Target, adenine phosphoribosyltransferase from Clostridium botulinum: MNLKEHIRVIENFPKEGISFKDVTTILQDGKVLNYTIDKLAENLKDKKIDKIVGPEARGFLFGTPLAYKLGVGFVPVRKKGKLPYETISCKYDLEYGQDELQIHKDSIKKGDKVAIVDDLLATGGTIASVVKLVEELGGEVVNVSFVIELTDLKGKDKLEGYDINSLVQYNI

Starting binder, a nanobody of 116 residues: QLQLVESGGGLVQAGGSLRLSCTASGSTFKEGWFRQGPGKEREFVAVIDFLYGETYYVDSVKGRFTISRDNAKNTLYLQMNSLKSEDTAVYYCAARSIAEPSKIYWGKGTRVTVSS

Structure prediction before any mutation:
């Protein structure tokens, strides 16, 4: 299956100069969704993952089915104030529209092998914050995976030293 | 170089409203508002991320502030309602451009003073 053919690209949306990548065409088609989750899982087969971690909102859409397929737990990362109970936070200055992300203190045990999953790698700021949260809890980030990468935005530069995978690449 | 020009700041009584504007000289993929109150660090207020199709607000302004834009004028707005004294700050427009995606461009700021 050619996954790129199943991604809706909307030119000049929401404004001129933007080439919006719409993943709802993946989500709404069970064969395409299964293929996508299977491909994410293949990249992790040798890593002995203990947890999948994904940021809100679209990281949940791919991270949860992946965790299910692998038989491991999924751990959400959310914006400040969205997770009840005890959390830790990571402030990420000026790079995203939210300066604080949170994870539950009890979600990652020291030594857990963690894969982080999101739908889109753009500039990498959100995922860099997720990595910091996992590592602060003592987790080992063994992979960072995306459905889509926008290569011109150089998000991989914020993730130097990590095993990074994306299923589909666009320049922008 | 992407240039950002803010306007609309001023003095307003508590409970009042202001609308800030920011005109950009070029194309962006992310635009937002930040503020710096007296003796405080600069903090995020609101953002539109065009690549993710998402809009975010800091909790302290949710329900009171609205970020929007006029695409034809390439102008970003911040509508500020039910203003409180703690909203007193210099408000900065910020943006990111595909041409230099690692760089954040900043306006010079516009001052908002909320009197009791």
């Amino acid at each position: 299956m050619n996954l790129k053919e199943h991604i809706r690209v909307i030119e000049n949306f929401p404004k001129e100069g933007i080439s919006f990548k719409d993943v709802t065409t993946i989500l709404q088609d069970g064969k395409v969704l299964n293929y996508t989750i299977d491909k994410l899982a293949e990249n992790l087969k040798d890593k002995k993952i203990d947890k999948i971690v994904g940021p809100e909102a679209r990281g949940f859409l791919f991270g949860t089915p992946l965790a299910y397929k692998l038989g491991v737990g999924f751990v959400p990362v959310r914006k400040k104030g969205k997770l009840p109970y005890e959390t830790i936070s990571c402030k990420y200055d000026l790079e995203y529209g939210q300066d604080e992300l949170q994870i539950h203190k009890d979600s990652i045990k020291k030594g857990d092998k963690v894969a982080i999953v999101d739908d889109l790698l753009a500039t990498g700021g959100t995922i860099a914050s997720v990595v910091k949260l996992v590592e602060e809890l003592g987790g080992e980030v063994v992979n960072v995976s995306f459905v889509i990468e926008l290569t011109d935005l150089k998000g991989k530069d914020k993730l130097e030293g990590y095993d990074i995978n994306s299923l589909v690449q666009y320049n922008i | 170089q992407l240039q950002l020009v803010e306007s609309g700041g001023g003095l307003v009584q508590a409970g009042g409203s202001l609308r800030l504007s920011c005109t950009a000289s070029g194309s962006t993929f992310k635009e937002g508002w930040f503020r710096q109150g007296p003796g405080k660090e600069r903090e995020f207020v609101a953002v539109i991320d065009f690549l993710y199709g998402e809009t975010y607000y800091v909790d302290s302004v949710k329900g009171r502030f609205t970020i929007s834009r006029d695409n034809a004028k390439n102008t970003l707005y911040l509508q500020m309602n039910s203003l409180k004294s703690e909203d007193t700050a210099v408000y900065y427009c910020a943006a990111r451009s595909i041409a230099e995606p690692s760089k954040i461009y900043w306006g010079k700021g516009t001052r908002v003073t909320v009197s009791s």

The site lay mostly on target loops. It offered nonpolar surface around P14, I18, L150, L153 and I172, a charged region comprising R58, D118 and D119, and a further stretch from L94 to Q98. In the starting design, binder F29, F50, L51, I98 and P101 covered the nonpolar surface, while binder E54 formed a salt bridge with target R58. Residues are numbered sequentially along each chain, without an antibody numbering scheme.

All structures and outcomes described here were computed, and none was measured. Each design was made from, and compared with, the best one so far, called the template.

## Design 1: Y52R

The sequence containing Y52R was predicted to bind the target far more tightly and became the template. Binder Y52 had rested against target L120 and A122, with hydrogen bonds to R58 and the L120 backbone. Arginine kept both bonds and added salt bridges to target D118 and D119. Pairing with these acids plausibly outweighed the nearby positive charge of R58 and the loss of a salt bridge between binder R96 and target E95.

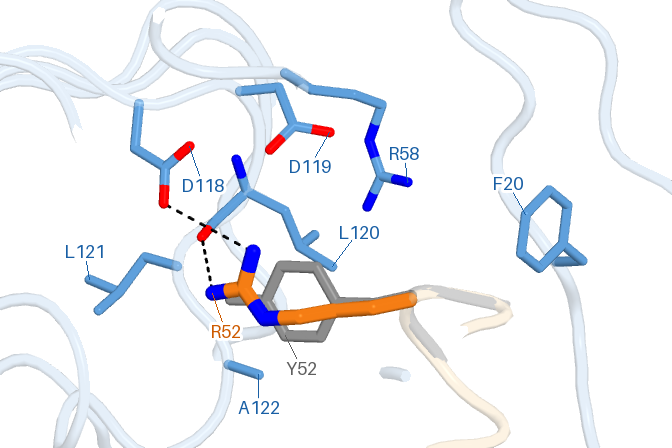
Y52R near target R58, D118, D119 and L120, with the old side chain gray, the new one orange and target residues blue. Only one of the repeated predictions is pictured each time, with dashes for its possible hydrogen bonds; some don't hold up in repeat predictions, and the text doesn't count them.

## Design 2: K30W

The K30W variant bound far worse in the prediction and was set aside. Binder K30 had only grazed target Y96. No reliable pose emerged for the variant, so poor accommodation of the bulky ring remained a guess.

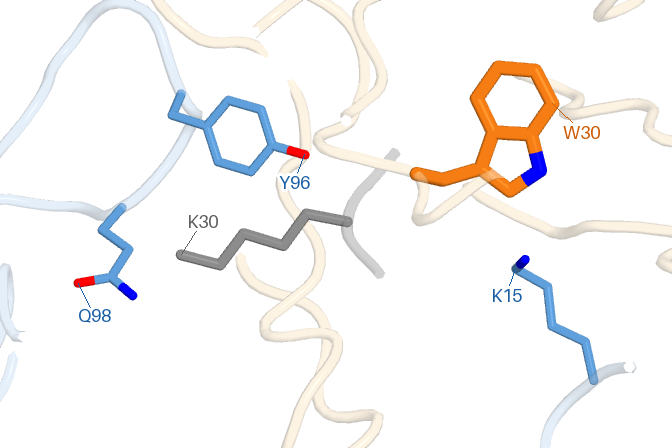
K30W laid onto the template's pose, near target K15, Y96 and Q98.

## Design 3: F50V and L51N

Introducing F50V and L51N greatly decreased predicted affinity, and neither was kept. Binder F50 had lain against target P14, K15 and I18, and binder L51 against I18 and L150. The variant could not be placed with confidence. Shrinking one hydrophobic side chain and making its neighbour polar probably undermined this packing, though the cost could not be divided between them.

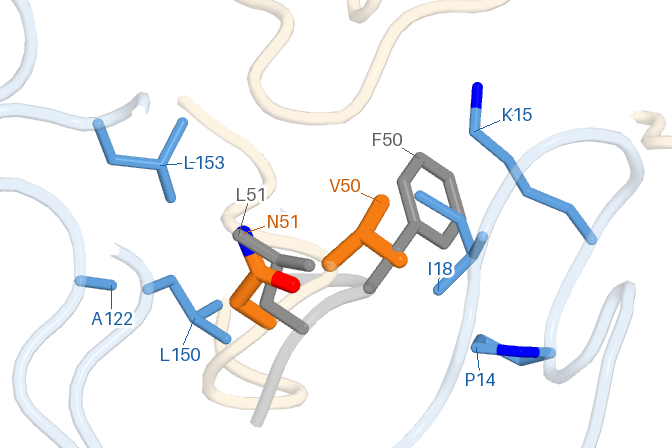
F50V and L51N beside target P14, K15, I18 and L150.

## Design 4: T28S and R96K

The variant with T28S and R96K showed a loss in computed affinity, so the template stood. Serine preserved both of threonine's hydrogen bonds to target K15. At binder position 96, lysine still met target Y96 but lost arginine's contact with T123 and its proximity to the like-charged K158. Binder I104 also left target E95. Reduced packing may have mattered, but neither edit was tested alone.

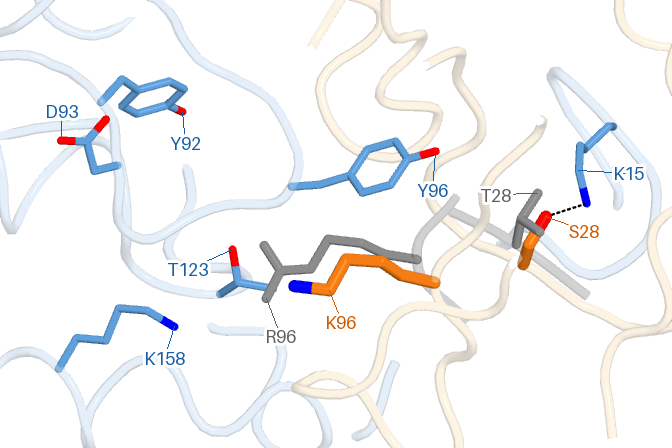
T28S and R96K with target K15, Y96, T123 and K158.

## Design 5: L51I

The sequence containing L51I was modelled to bind about as tightly as the template, which kept leucine. Isoleucine retained the contacts with target I18 and L150 and also reached L153. A branched hydrocarbon of the same size apparently served equally well.

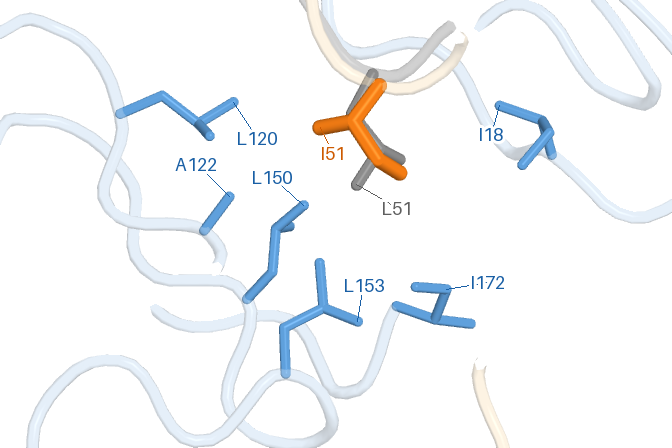
L51I among target I18, L150 and L153.

## Design 6: F29Y

The F29Y variant was expected to bind worse and was dropped. Both rings sat against target T123 and L153, and the added hydroxyl found no hydrogen bond to the target. Elsewhere, binder I104 lost target E95, and binder R96 moved away from target K158. An unpaired polar group might have been costly, but the contacts gave no clear explanation.

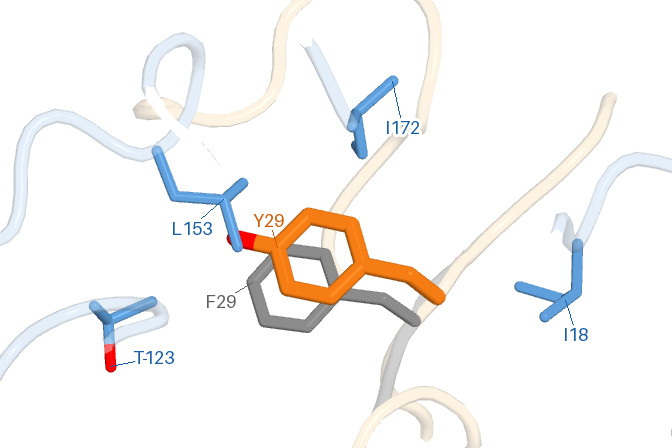
F29Y next to target T123 and L153.

## Design 7: S27L and G53N

Introducing S27L and G53N increased predicted affinity, and both entered the template. Binder S27 had only skimmed target K15 and G17, whereas leucine settled against G17. Binder G53 had scarcely reached target F20, whereas asparagine met F13, P14 and F20. Binder V47 and A94 also gained contact with target Y96, while binder R52 lost its backbone hydrogen bond to target R58. Fuller coverage of the target's F13 to F20 segment was a plausible benefit of the pair.

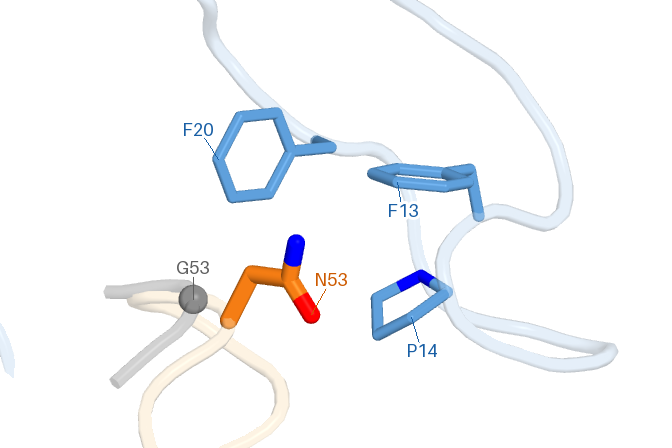
G53N beside target F13, P14 and F20.

## Design 8: I98Y

Variant I98Y gave a gain in computed affinity and became the template. Isoleucine had touched only target I172, while tyrosine spanned I18, L153 and I172. The larger ring probably filled this hydrophobic patch more completely. Elsewhere, binder R52 and W106 gained packing against target R58 and L94, respectively, while binder L27, N71 and A94 each lost a packing contact.

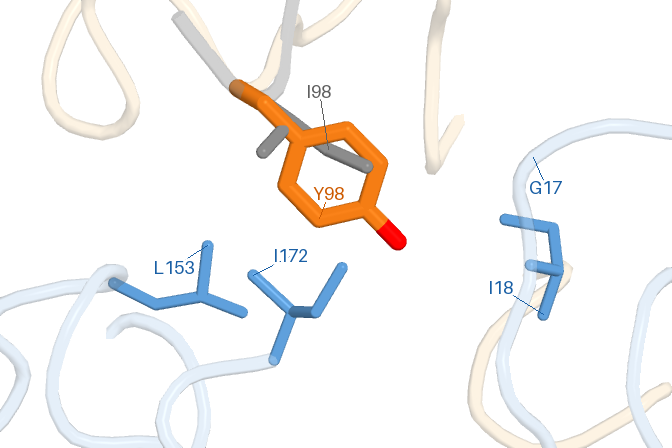
I98Y among target I18, L153 and I172.

## Design 9: K30S and P101S

The sequence containing K30S and P101S bound with essentially unchanged tightness in the model, and neither edit was carried forward. Binder S30 made no lasting contact where lysine had brushed target Y96. Binder S101 kept proline's contact with target L153 and added a hydrogen bond to its backbone. Binder R52, however, lost both salt bridges. Either gains and losses cancelled, or those bridges mattered less than design 1 had suggested.

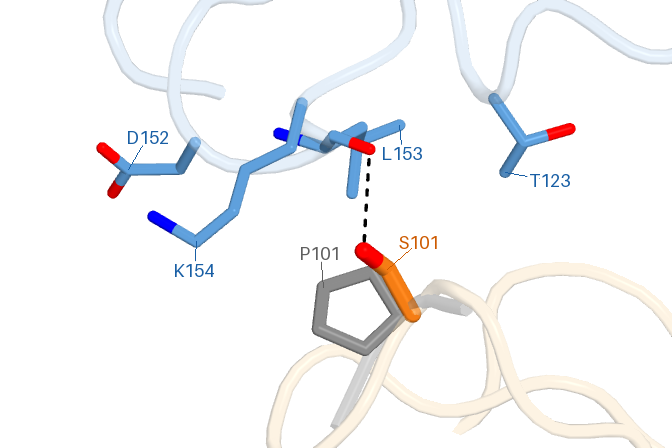
P101S near target D152, L153 and K154.

## Design 10: L27N

The L27N variant was predicted to bind about equally well, so leucine stayed. In this template, binder L27 made only glancing contact with target E16 and G17. Asparagine lay against G17, and binder R52 recovered its backbone hydrogen bond to target R58. Leucine thus seemed dispensable, which hinted, without proving it, that G53N had contributed more to design 7.

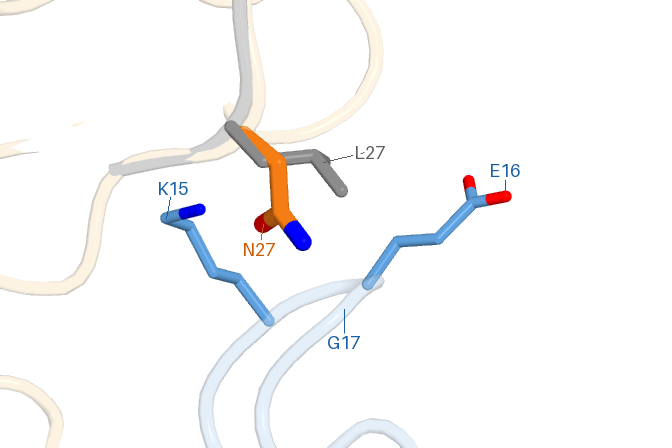
L27N alongside target K15, E16 and G17.

## Design 11: K30L

Introducing K30L decreased the binder's modelled affinity, and the template kept lysine. Leucine made fuller contact with target Y96 than lysine had, while binder N71 gained packing against target K15 and binder W106 lost L94. These changes did not readily explain the result. Together with the tryptophan and serine variants, it suggested that position 30 suited polar side chains better than large hydrophobic ones.

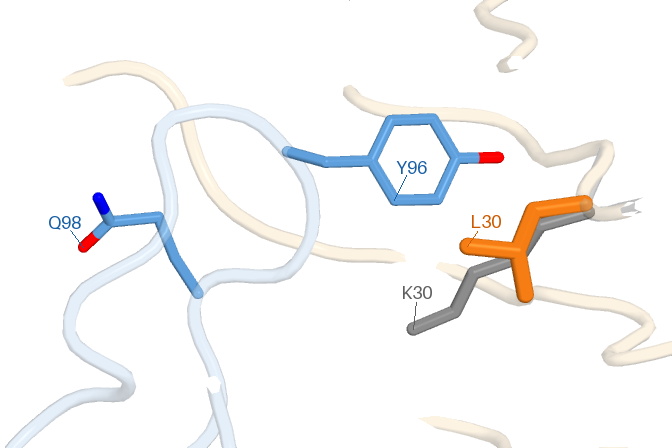
K30L near target Y96 and Q98.

## Design 12: L51R

Variant L51R showed a large loss in predicted affinity and was discarded. Leucine had rested on target L150. Arginine kept that contact, reached I18 and hydrogen-bonded to the S19 backbone, but it brought a positive charge close to target K21. Binder R52 also stopped packing against target L120. Repulsion and the cost of placing a charge among nonpolar residues probably outweighed the new bond.

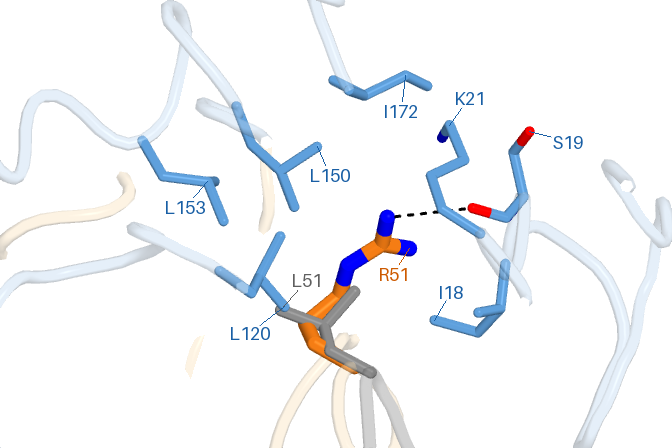
L51R with target I18, S19, K21 and L150.

## Design 13: D49L and Y98V

The sequence containing D49L and Y98V was computed to bind far more loosely, leaving the template in place. Neither aspartate nor leucine at binder position 49 held a stable target contact. Valine at 98 retained target I172 but gave up I18 and L153, and binder R96 lost target T123. This fitted the value of a large ring at 98, although D49L could also have disturbed the binder's own loop.

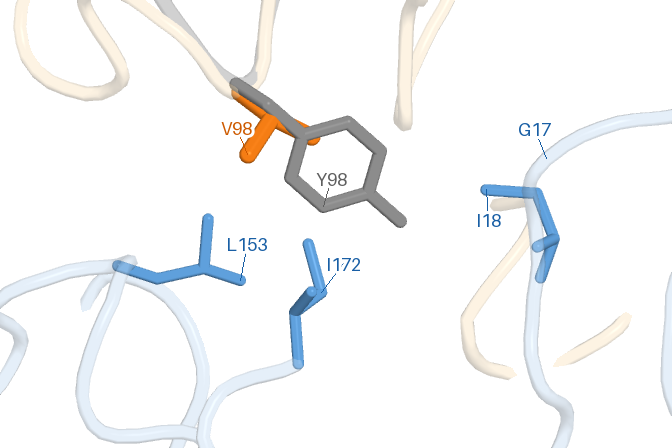
Y98V facing target I18, L153 and I172.

## Design 14: L51M

The L51M variant bound worse in the model and was not adopted. Methionine met target A122 and L153 in place of leucine's partner, L150. Since isoleucine had been tolerated, the position appeared to need a compact, branched shape as well as hydrophobicity.

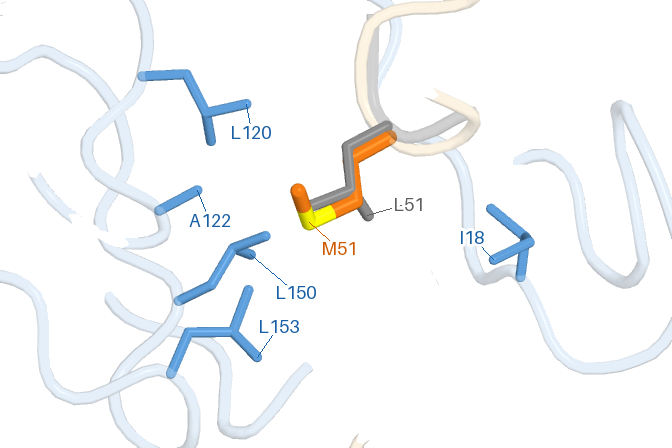
L51M among target A122, L150 and L153.

## Design 15: P101F

Introducing P101F lowered predicted affinity, so proline remained. Phenylalanine extended the contact from target L153 alone to D152 and K154 as well, while binder R96 shifted from target T123 to Y96. A bulky nonpolar ring may have suited those charged neighbours poorly, whereas the small serine had been tolerated in design 9.

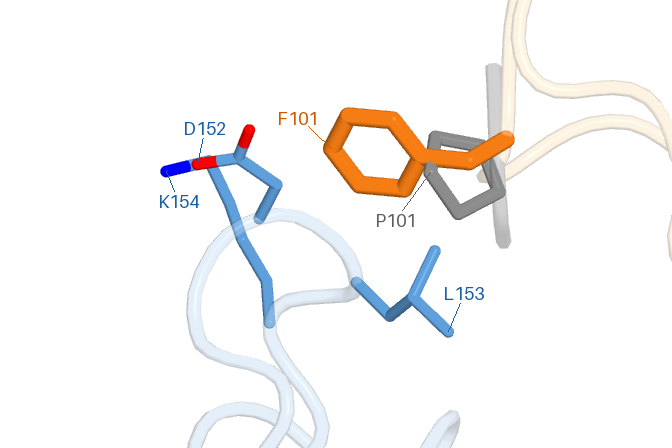
P101F beside target D152, L153 and K154.

## Design 16: Y56Q

Variant Y56Q showed no appreciable change in computed affinity, and the template kept tyrosine. Tyrosine had touched target K79 and Q98, whereas glutamine touched only K79, so the ring seemed inessential. Binder W106 lost target L94 here, as it had in several poorer designs, making that loss alone an unlikely cause of their decline.

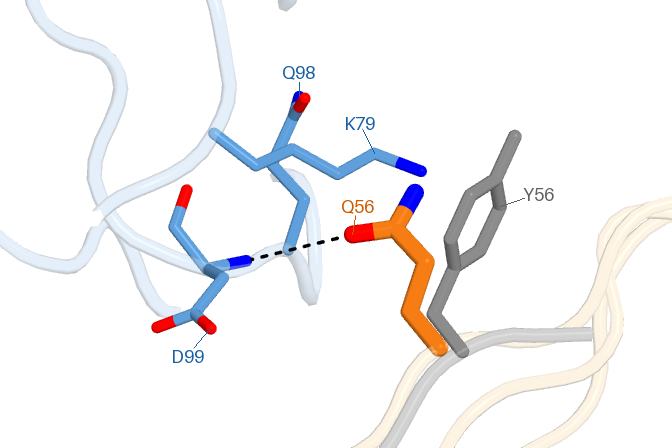
Y56Q near target K79, Q98 and D99.

## The final design

Design 8 ranked best in the series. It carried S27L, Y52R, G53N and I98Y, had a confidently modelled interface, and was predicted to bind far better than the start.

Final sequence: QLQLVESGGGLVQAGGSLRLSCTASGLTFKEGWFRQGPGKEREFVAVIDFLRNETYYVDSVKGRFTISRDNAKNTLYLQMNSLKSEDTAVYYCAARSYAEPSKIYWGKGTRVTVSS

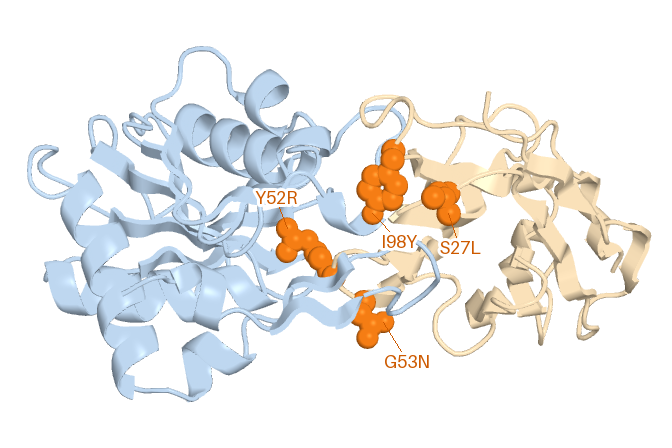
The whole final complex, with the target pale blue, the binder pale orange and side chains that differ from the start as orange spheres.

The predictions favored arginine at binder position 52, facing target D118 and D119, and a large aromatic side chain at 98, spanning target I18, L153 and I172. Around these, they favored hydrophobic packing from phenylalanine at 29 and leucine or isoleucine at 51. Binder F50 and N53, both against the target loop around P14, were supported only by paired edits, as was keeping R96. The salt bridge from binder E54 to target R58 was present at the start and the end but was never tested.

Binder positions 27 and 56 accepted polar replacements, while 30 fared best with a polar side chain and 101 with a small one. The predictions argued against arginine or methionine at 51, a ring hydroxyl at 29, large hydrophobic residues at 30 and phenylalanine at 101. Several of these added contacts and still lowered predicted affinity, so matching the local charge and shape appeared to matter more than touching more of the target.